# Mutating a nanobody against a thioesterase-like protein

The target is a fluoroacetyl-CoA-specific thioesterase-like domain-containing protein from Pseudonocardiaceae.

Target sequence: MVISTRTITYRVARHDSVRQISLSPEFHQHKPEVMASARLLAVCEWPCMDLLREDLQPHECSLGAWQSLTHQAPVPIGAQLEITAECTLRRGSYSEWQVEVRDEHELVGHAQLGFVTVVQTDVEQRLRTKQPTGR

Starting nanobody, numbered sequentially rather than by an antibody scheme: EVQLVESGGGLVQTGDSLRLSCAASGSTFSIFLMAWFRQAPGKQRELVARVLLSGSAKYADFAKVRFTISRDTAKQTVYLQMSSLRPEDTAVYYCAVRRRNDDYWGQGTQVTVSS

This is the structural model for those sequences.
Amino acid sequence: MVISTRTITYRVARHDSVRQISLSPEFHQHKPEVMASARLLAVCEWPCMDLLREDLQPHECSLGAWQSLTHQAPVPIGAQLEITAECTLRRGSYSEWQVEVRDEHELVGHAQLGFVTVVQTDVEQRLRTKQPTGR
Amino acid sequence: EVQLVESGGGLVQTGDSLRLSCAASGSTFSIFLMAWFRQAPGKQRELVARVLLSGSAKYADFAKVRFTISRDTAKQTVYLQMSSLRPEDTAVYYCAVRRRNDDYWGQGTQVTVSS
Repeated sequence: MVISTRTITYRVARHDSVRQISLSPEFHQHKPEVMASARLLAVCEWPCMDLLREDLQPHECSLGAWQSLTHQAPVPIGAQLEITAECTLRRGSYSEWQVEVRDEHELVGHAQLGFVTVVQTDVEQRLRTKQPTGR
Repeated sequence: EVQLVESGGGLVQTGDSLRLSCAASGSTFSIFLMAWFRQAPGKQRELVARVLLSGSAKYADFAKVRFTISRDTAKQTVYLQMSSLRPEDTAVYYCAVRRRNDDYWGQGTQVTVSS
């Protein structure tokens, strides 16, 4: 079938828990033990990056340009997930993706993602210009 | 291990409507991608439309206006509503699903549009 997709499987680990986020006490004090939306987003990027790597040169990398996530259902630690990405647009160094995450019960979430392919050393050089003390 | 049962093909006249159906069985996880393809005599098989578990749909250019893909996740069934049919739509229509990284195909159903 001429549709570019990639599916991975992933078991939700304790380090994916929303309670493991250290940015605010709200996360670890006042939330149930469920997979964090930030981790769900990272898992959505994974199959996209796998497919992109197949076409990247050794000196290139992929970077997220934009992300839109809908987190529809909670999942517990230990849940088995299937994450499928479809490449919906490729235009030069830019690509767009549709991603869906499901457990054995339901659709857990879906995302739309934009990626750009860049030369890794160009990004490293750009970062050096942002050093707080004049690097 | 996914089985597909297609229905709804037939002989119709120019301007008619027709609804194709395809039921999938044999998977414990919901199927991510369900699709319709078609193959006219002497031509390559081409995508008509695909629909994701979320309901997100994508169409070939020739299908964007006249065809609607939809799915019923509880029944694991994909539909193709075809309207304003033309003789150029005459083809064998194939249901296809992708389960993880494997493709499964129906046997095809003939759609014939007469002048």

All the structures and binding effects described here are predicted by computation, and none is measured.

## Candidate 1: L53Y + S54N + D103L

In the nanobody's CDR2 loop, L53 rests against target R102 and L107, S54 lies against target H110, and both hydrogen-bond to target E100. In CDR3, D103 bonds to the backbone of target M1. What happens when they become tyrosine, asparagine and leucine?

Result: Predicted binding is much weaker, so the starting design remains the template, the best design so far. No reliable binding pose emerges, and the loss cannot be traced to one mutation.

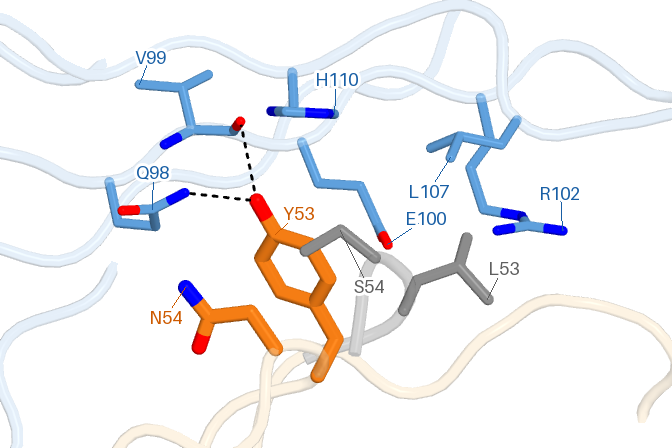
L53Y and S54N near target E100, R102, L107 and H110, with old side chains gray, new ones orange and target residues blue. In every panel, a dashed line is a polar contact in that particular model; the description keeps to bonds found in a majority of the models.

## Candidate 2: A35P + S56N + D103G

Nanobody A35 in CDR1 grazes target M1, S56 in CDR2 hydrogen-bonds to target Q98, and D103 holds the target's first residue. How do proline, asparagine and glycine compare?

Result: Computed binding goes down sharply, and the template stays. The complex is too uncertain to interpret, though proline and glycine may disturb the nanobody's backbone.

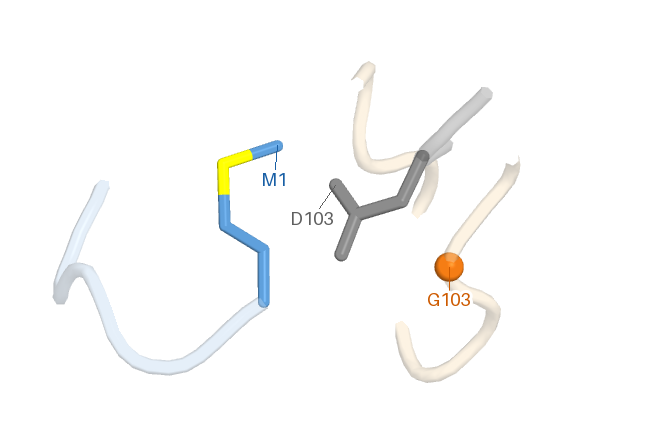
D103G beside target M1, overlaid on the template's pose.

## Candidate 3: L53V + R99Y + N101S

Nanobody L53 touches target R102 and L107. In CDR3, R99 forms a salt bridge with target E82, and N101 bonds to the backbone of target T7. What do valine, tyrosine and serine do here?

Result: The set is predicted to be highly deleterious and is dropped. There is no dependable pose, but tyrosine cannot keep the salt bridge, which may contribute.

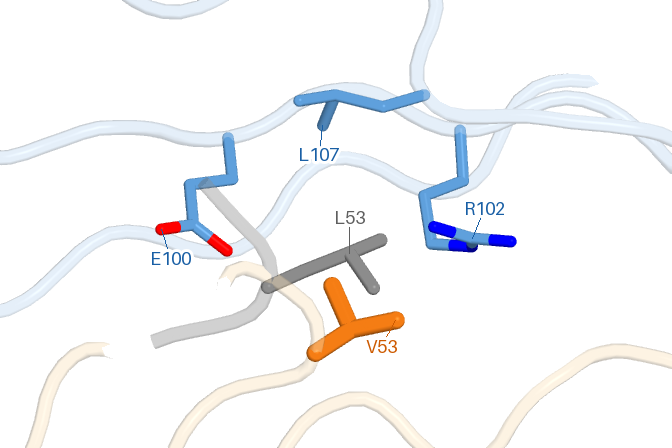
L53V among target E100, R102 and L107.

## Candidate 4: L33I + R50T + L52D

Nanobody L33 in CDR1 contacts target M1 and I3. In CDR2, R50 pairs with target E86, and L52 lies against target Q98 and E100. What follows from isoleucine, threonine and aspartate?

Result: These mutations are predicted to diminish binding greatly, leaving the template in place. The new contacts are unresolved, but removing a positive charge and adding a negative one near target glutamates is plausibly costly.

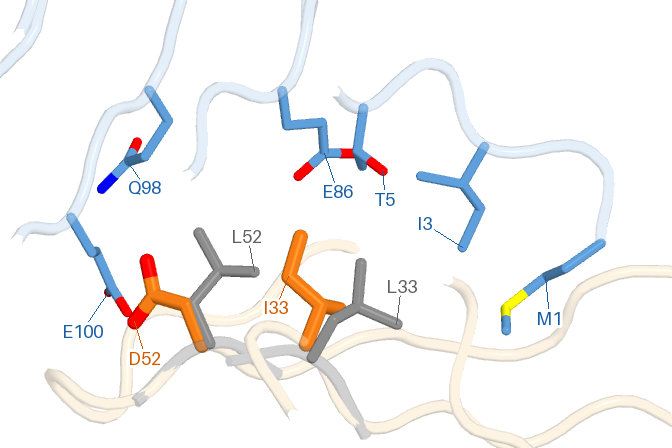
L33I and L52D on the template's pose, with target M1, I3, Q98 and E100.

## Candidate 5: F29L + F32L + R50Y

In CDR1, F29 leans on target E82, R102 and E104, while F32 covers target T84 and E100. What if both become leucine, and R50, the partner of target E86, becomes tyrosine?

Result: Predicted binding is far weaker, and nothing is kept. The nanobody cannot be placed with confidence; the missing CDR1 rings, the lost charge or both could be responsible.

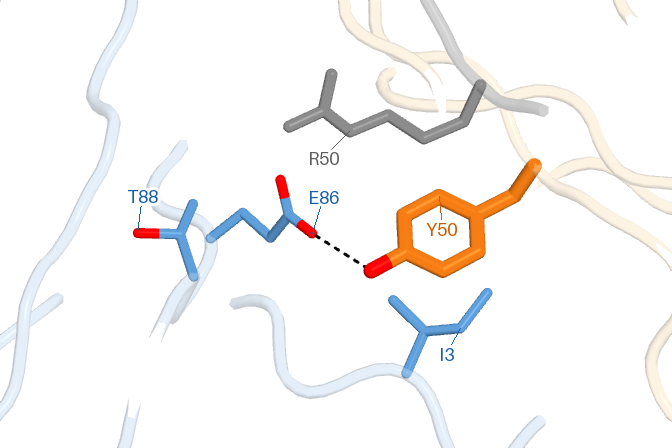
R50Y near target I3, E86 and T88.

## Candidate 6: S54N + S56R + K58F

Within CDR2, S54 bonds to target E100, S56 bonds to target Q98, and K58 just brushes target T88. How does the loop fare with asparagine, arginine and phenylalanine?

Result: The combination is predicted to be severely damaging, so the template is unchanged. Larger side chains may crowd the serines' sites, although no trustworthy structure is available to check.

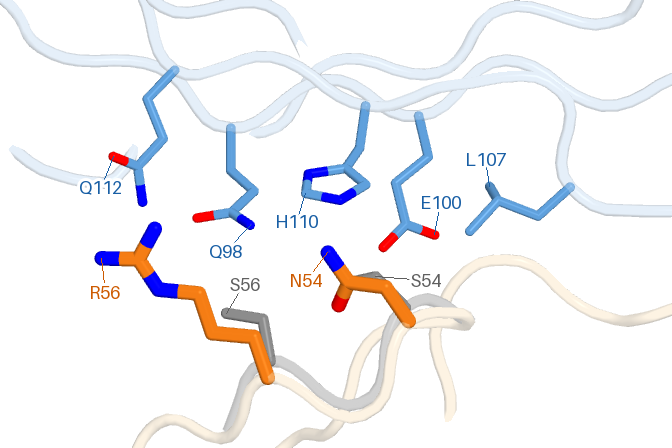
S54N and S56R superimposed on the template's pose, near target Q98, E100 and H110.

## Candidate 7: F29Y + A35F + D103W

Nanobody F29 meets target E82, R102 and E104, while A35 and D103 sit by target M1. What comes of a hydroxyl on the first and aromatic rings at the other two?

Result: Computed binding goes far down, and the candidate is set aside. Too much bulk around target M1 is one possibility, but the pose is too doubtful to tell.

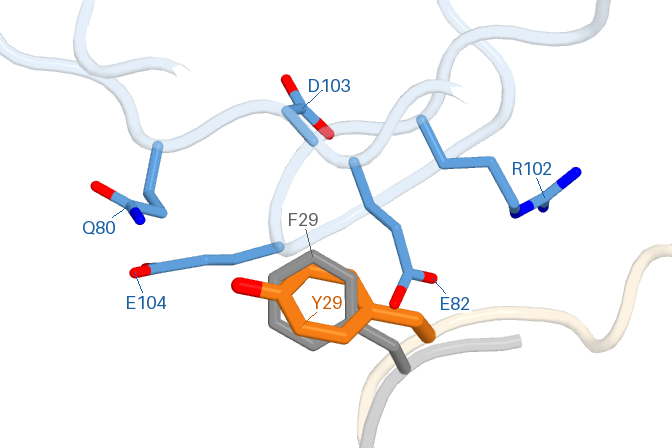
F29Y beside target E82, R102 and E104.

## Candidate 8: L52Y + L53S + D103Q

Nanobody L52 touches target Q98 and E100, L53 touches target R102 and L107, and D103 bonds to the backbone of target M1. What do tyrosine, serine and glutamine change?

Result: Predicted binding is much stronger, and this candidate becomes the template. Y52 hydrogen-bonds to target E86 while resting on Q98. S53 keeps the backbone bond to target E100 and adds hydrogen bonds to E100 and R102. Q103 bonds to the backbone of target M1 and I3 and touches V2.

Elsewhere, nanobody F29 gains target H105 and E106, while S54 loses a bond to target E100. Polar groups probably suit this charged surface better than leucines do, but this candidate cannot apportion the credit.

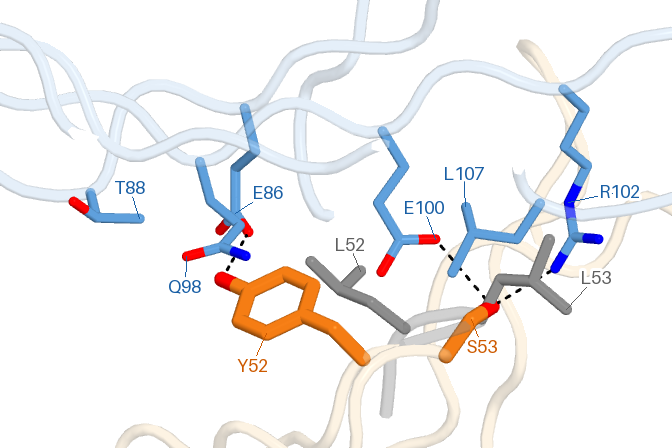
L52Y and L53S with target E86, Q98, E100 and R102.

## Candidate 9: N101D

In CDR3 of the new template, N101 hydrogen-bonds to the backbone of target T7. Does it matter if it becomes aspartate, similar in shape but negatively charged?

Result: N101D is predicted to boost binding and joins the template. D101 hydrogen-bonds to target T5 and T7 and to the backbone of R6 and T7, and nanobody S30 gains a bond to target E82. The carboxylate likely makes a better acceptor for this strand's hydroxyls and backbone amides.

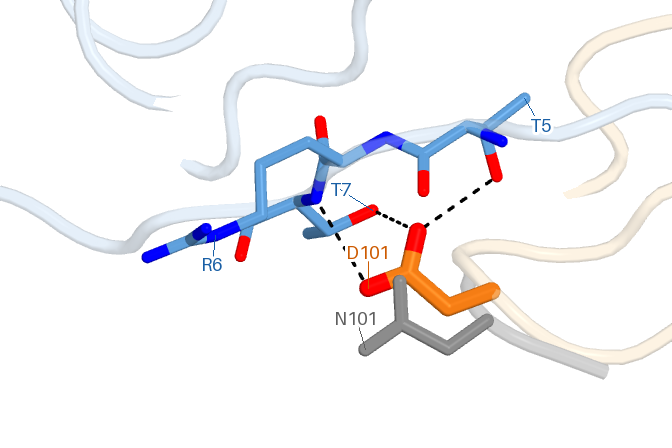
N101D alongside target T5, R6 and T7.

## Candidate 10: R98Y + R100S + Q103I

In CDR3, R98 bonds to target I3 and T5, R100 to target T5 and, by a salt bridge, E82, and Q103 to target M1 and I3. How do tyrosine, serine and isoleucine perform?

Result: Computed binding goes down, and the template is retained. Y98 keeps the backbone bond to target I3 but loses the bond to T5. S100 trades the salt bridge with target E82 for a hydrogen bond, and I103 merely touches target V2. The thinner polar network probably explains the decline.

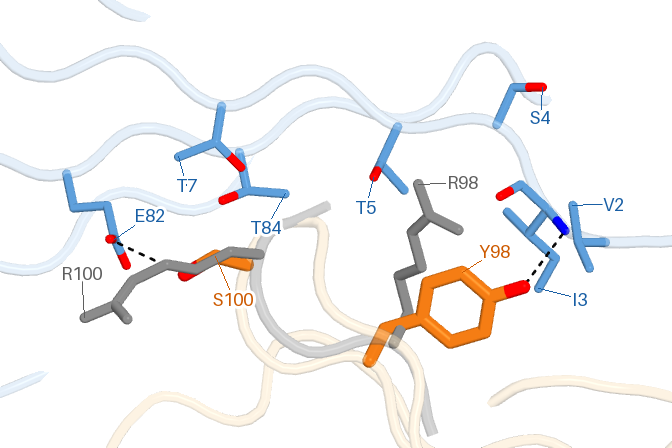
R98Y and R100S near target I3, T5, T7 and E82.

## Candidate 11: F29K + F32Y + L33K

In CDR1, F29 now contacts target R102, H105 and E106, F32 nestles among target T5, T84, E86, Q98 and E100, and L33 meets target I3. What if lysines flank a tyrosine here?

Result: The trio is predicted to be strongly deleterious and is discarded. No convincing pose is found, though burying charges where hydrophobic side chains sat could be expensive.

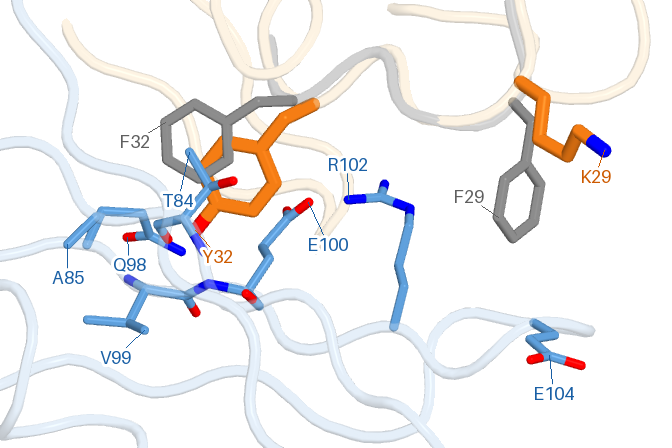
F32Y and F29K placed on the template's pose, with target T84, Q98, E100 and R102.

## Candidate 12: Y52I

Nanobody Y52 bonds to target E86 and lies against target Q98. What is the effect of a branched, nonpolar isoleucine?

Result: Predicted binding is far weaker, so Y52 stays. I52 touches target Q98 and E100 but makes no bond to E86, and CDR1 loses contacts with target R102 and Q98. The tyrosine's ring, its hydroxyl or both appear important.

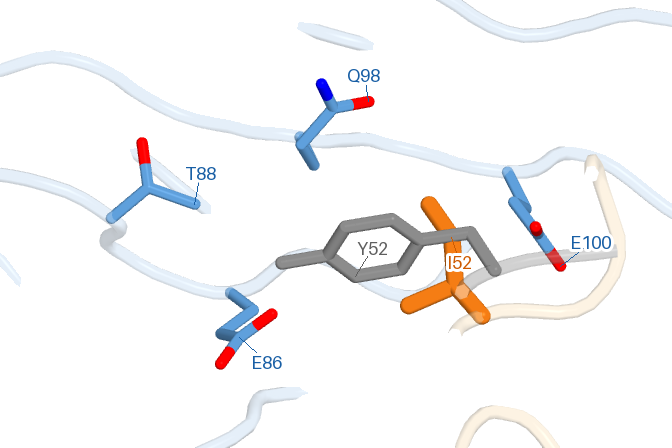
Y52I near target E86, Q98 and E100.

## Candidate 13: S54T

Nanobody S54 sits against target H110. Does threonine's extra methyl group make a difference?

Result: The mutation is predicted to be about neutral, and the template keeps serine. T54 still touches target H110, which suggests that either small side chain can do this job.

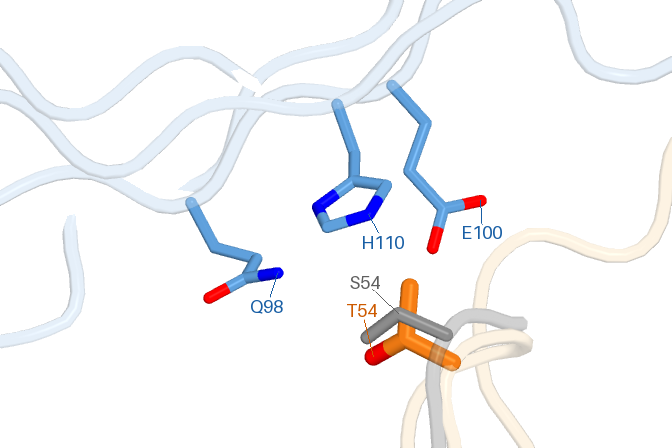
S54T with target Q98, E100 and H110.

## Candidate 14: Q103D

Nanobody Q103 bonds to the backbone of target M1 and I3 and contacts V2. What happens when the original aspartate returns?

Result: The reversion is predicted to be very damaging, and Q103 remains. D103 reaches only target M1, and nanobody R100 and D101 lose bonds to target T5 and R6, respectively. Glutamine is longer and can donate hydrogen bonds, which may help align CDR3 along the target's N-terminal segment.

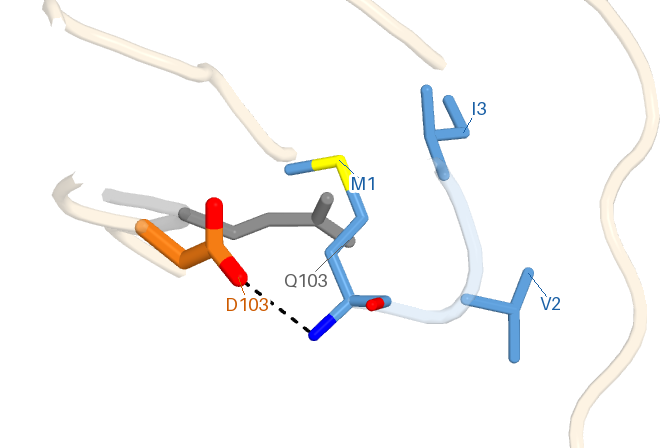
Q103D beside target M1, V2 and I3.

## Candidate 15: F32N + R100F + D101N

Nanobody F32 covers the target's strands around T84, R100 pairs with target E82, and D101 bonds along target T5 to T7. What do asparagine, phenylalanine and another asparagine bring?

Result: Computed binding goes down steeply, and the template holds. The arrangement is too uncertain to read, but the set removes a ring and a salt bridge and undoes the favorable N101D, so several losses may add up.

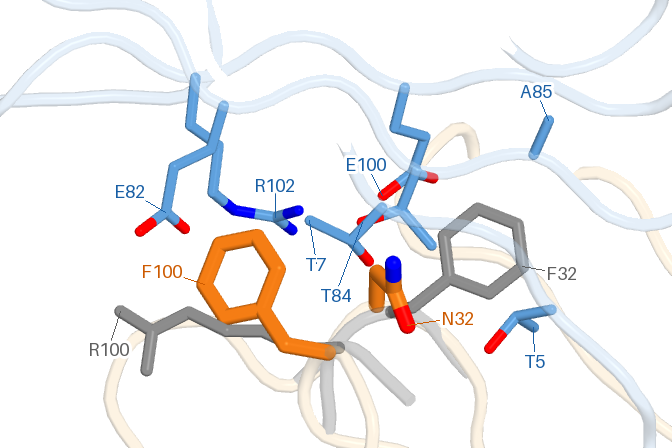
F32N and R100F mapped onto the template's pose, near target T5, T7, E82 and T84.

## Candidate 16: F32L

The ring of nanobody F32 touches target T5, T84, E86, Q98 and E100. How does leucine, also hydrophobic, compare?

Result: This mutation alone is predicted to diminish binding drastically, so F32 is kept. No credible pose remains. The site seems to need a broad, flat ring, which could also help explain candidates 5 and 15.

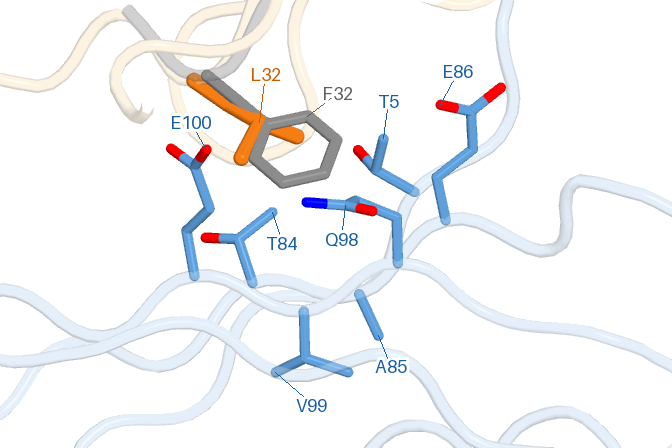
F32L overlaid on the template's pose, among target T5, T84, E86, Q98 and E100.

## Candidate 17: Y52F

Nanobody Y52 rests on target Q98 and hydrogen-bonds to target E86. What if only its hydroxyl is removed?

Result: Predicted binding is weaker, and the template keeps tyrosine. F52 still contacts target Q98 but cannot bond to E86. The loss is smaller than with isoleucine, suggesting that ring and hydroxyl each contribute.

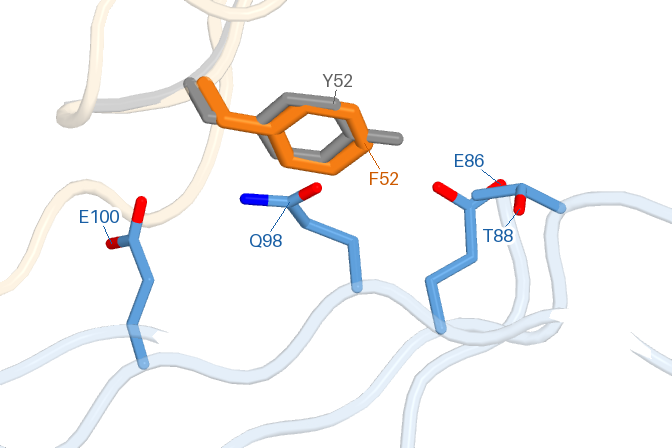
Y52F next to target E86, T88, Q98 and E100.

## The best design: L52Y + L53S + N101D + D103Q

Candidate 9 is the best overall. Its predicted binding is much stronger than the starting nanobody's, with moderate confidence in the modelled interface.

Final sequence: EVQLVESGGGLVQTGDSLRLSCAASGSTFSIFLMAWFRQAPGKQRELVARVYSSGSAKYADFAKVRFTISRDTAKQTVYLQMSSLRPEDTAVYYCAVRRRDDQYWGQGTQVTVSS

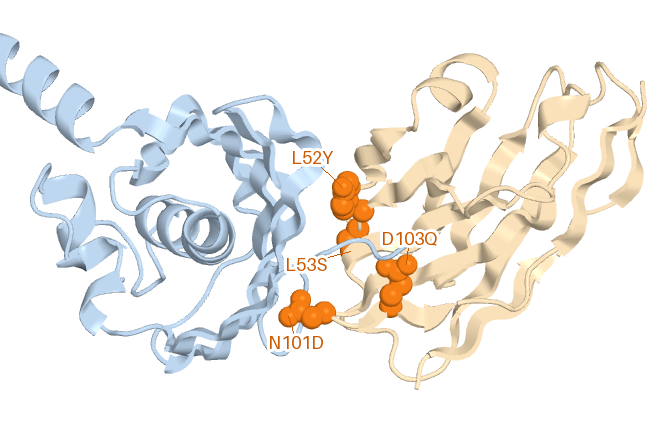
The whole final complex, with the target pale blue, the nanobody pale orange and the side chains of L52Y, L53S, N101D and D103Q as orange spheres.

## What this target wants from a binder

Along the target's N-terminal segment, M1 to T7, the predictions favor hydrogen bonds from CDR3. Single mutations support glutamine over aspartate at nanobody position 103, and aspartate over asparagine at 101. Nanobody R98 and R100 add bonds and a salt bridge to target E82, although they are only ever changed in combinations.

Across the target's strands, the predictions favor aromatic rings: phenylalanine at nanobody position 32, and tyrosine at 52 with its hydroxyl reaching target E86. Nanobody S53 appears to suit target E100 and R102, but its effect is never isolated, and position 54 accepts serine or threonine.

The clearest things to avoid are aliphatic replacements for nanobody F32 or Y52, losing the Y52 hydroxyl, and aspartate at 103. Combinations that alter the nanobody's hydrophobic F29 and L33, or remove the R50 salt bridge to target E86, also have much weaker predicted binding, so those residues are best retained, even though their individual roles remain uncertain.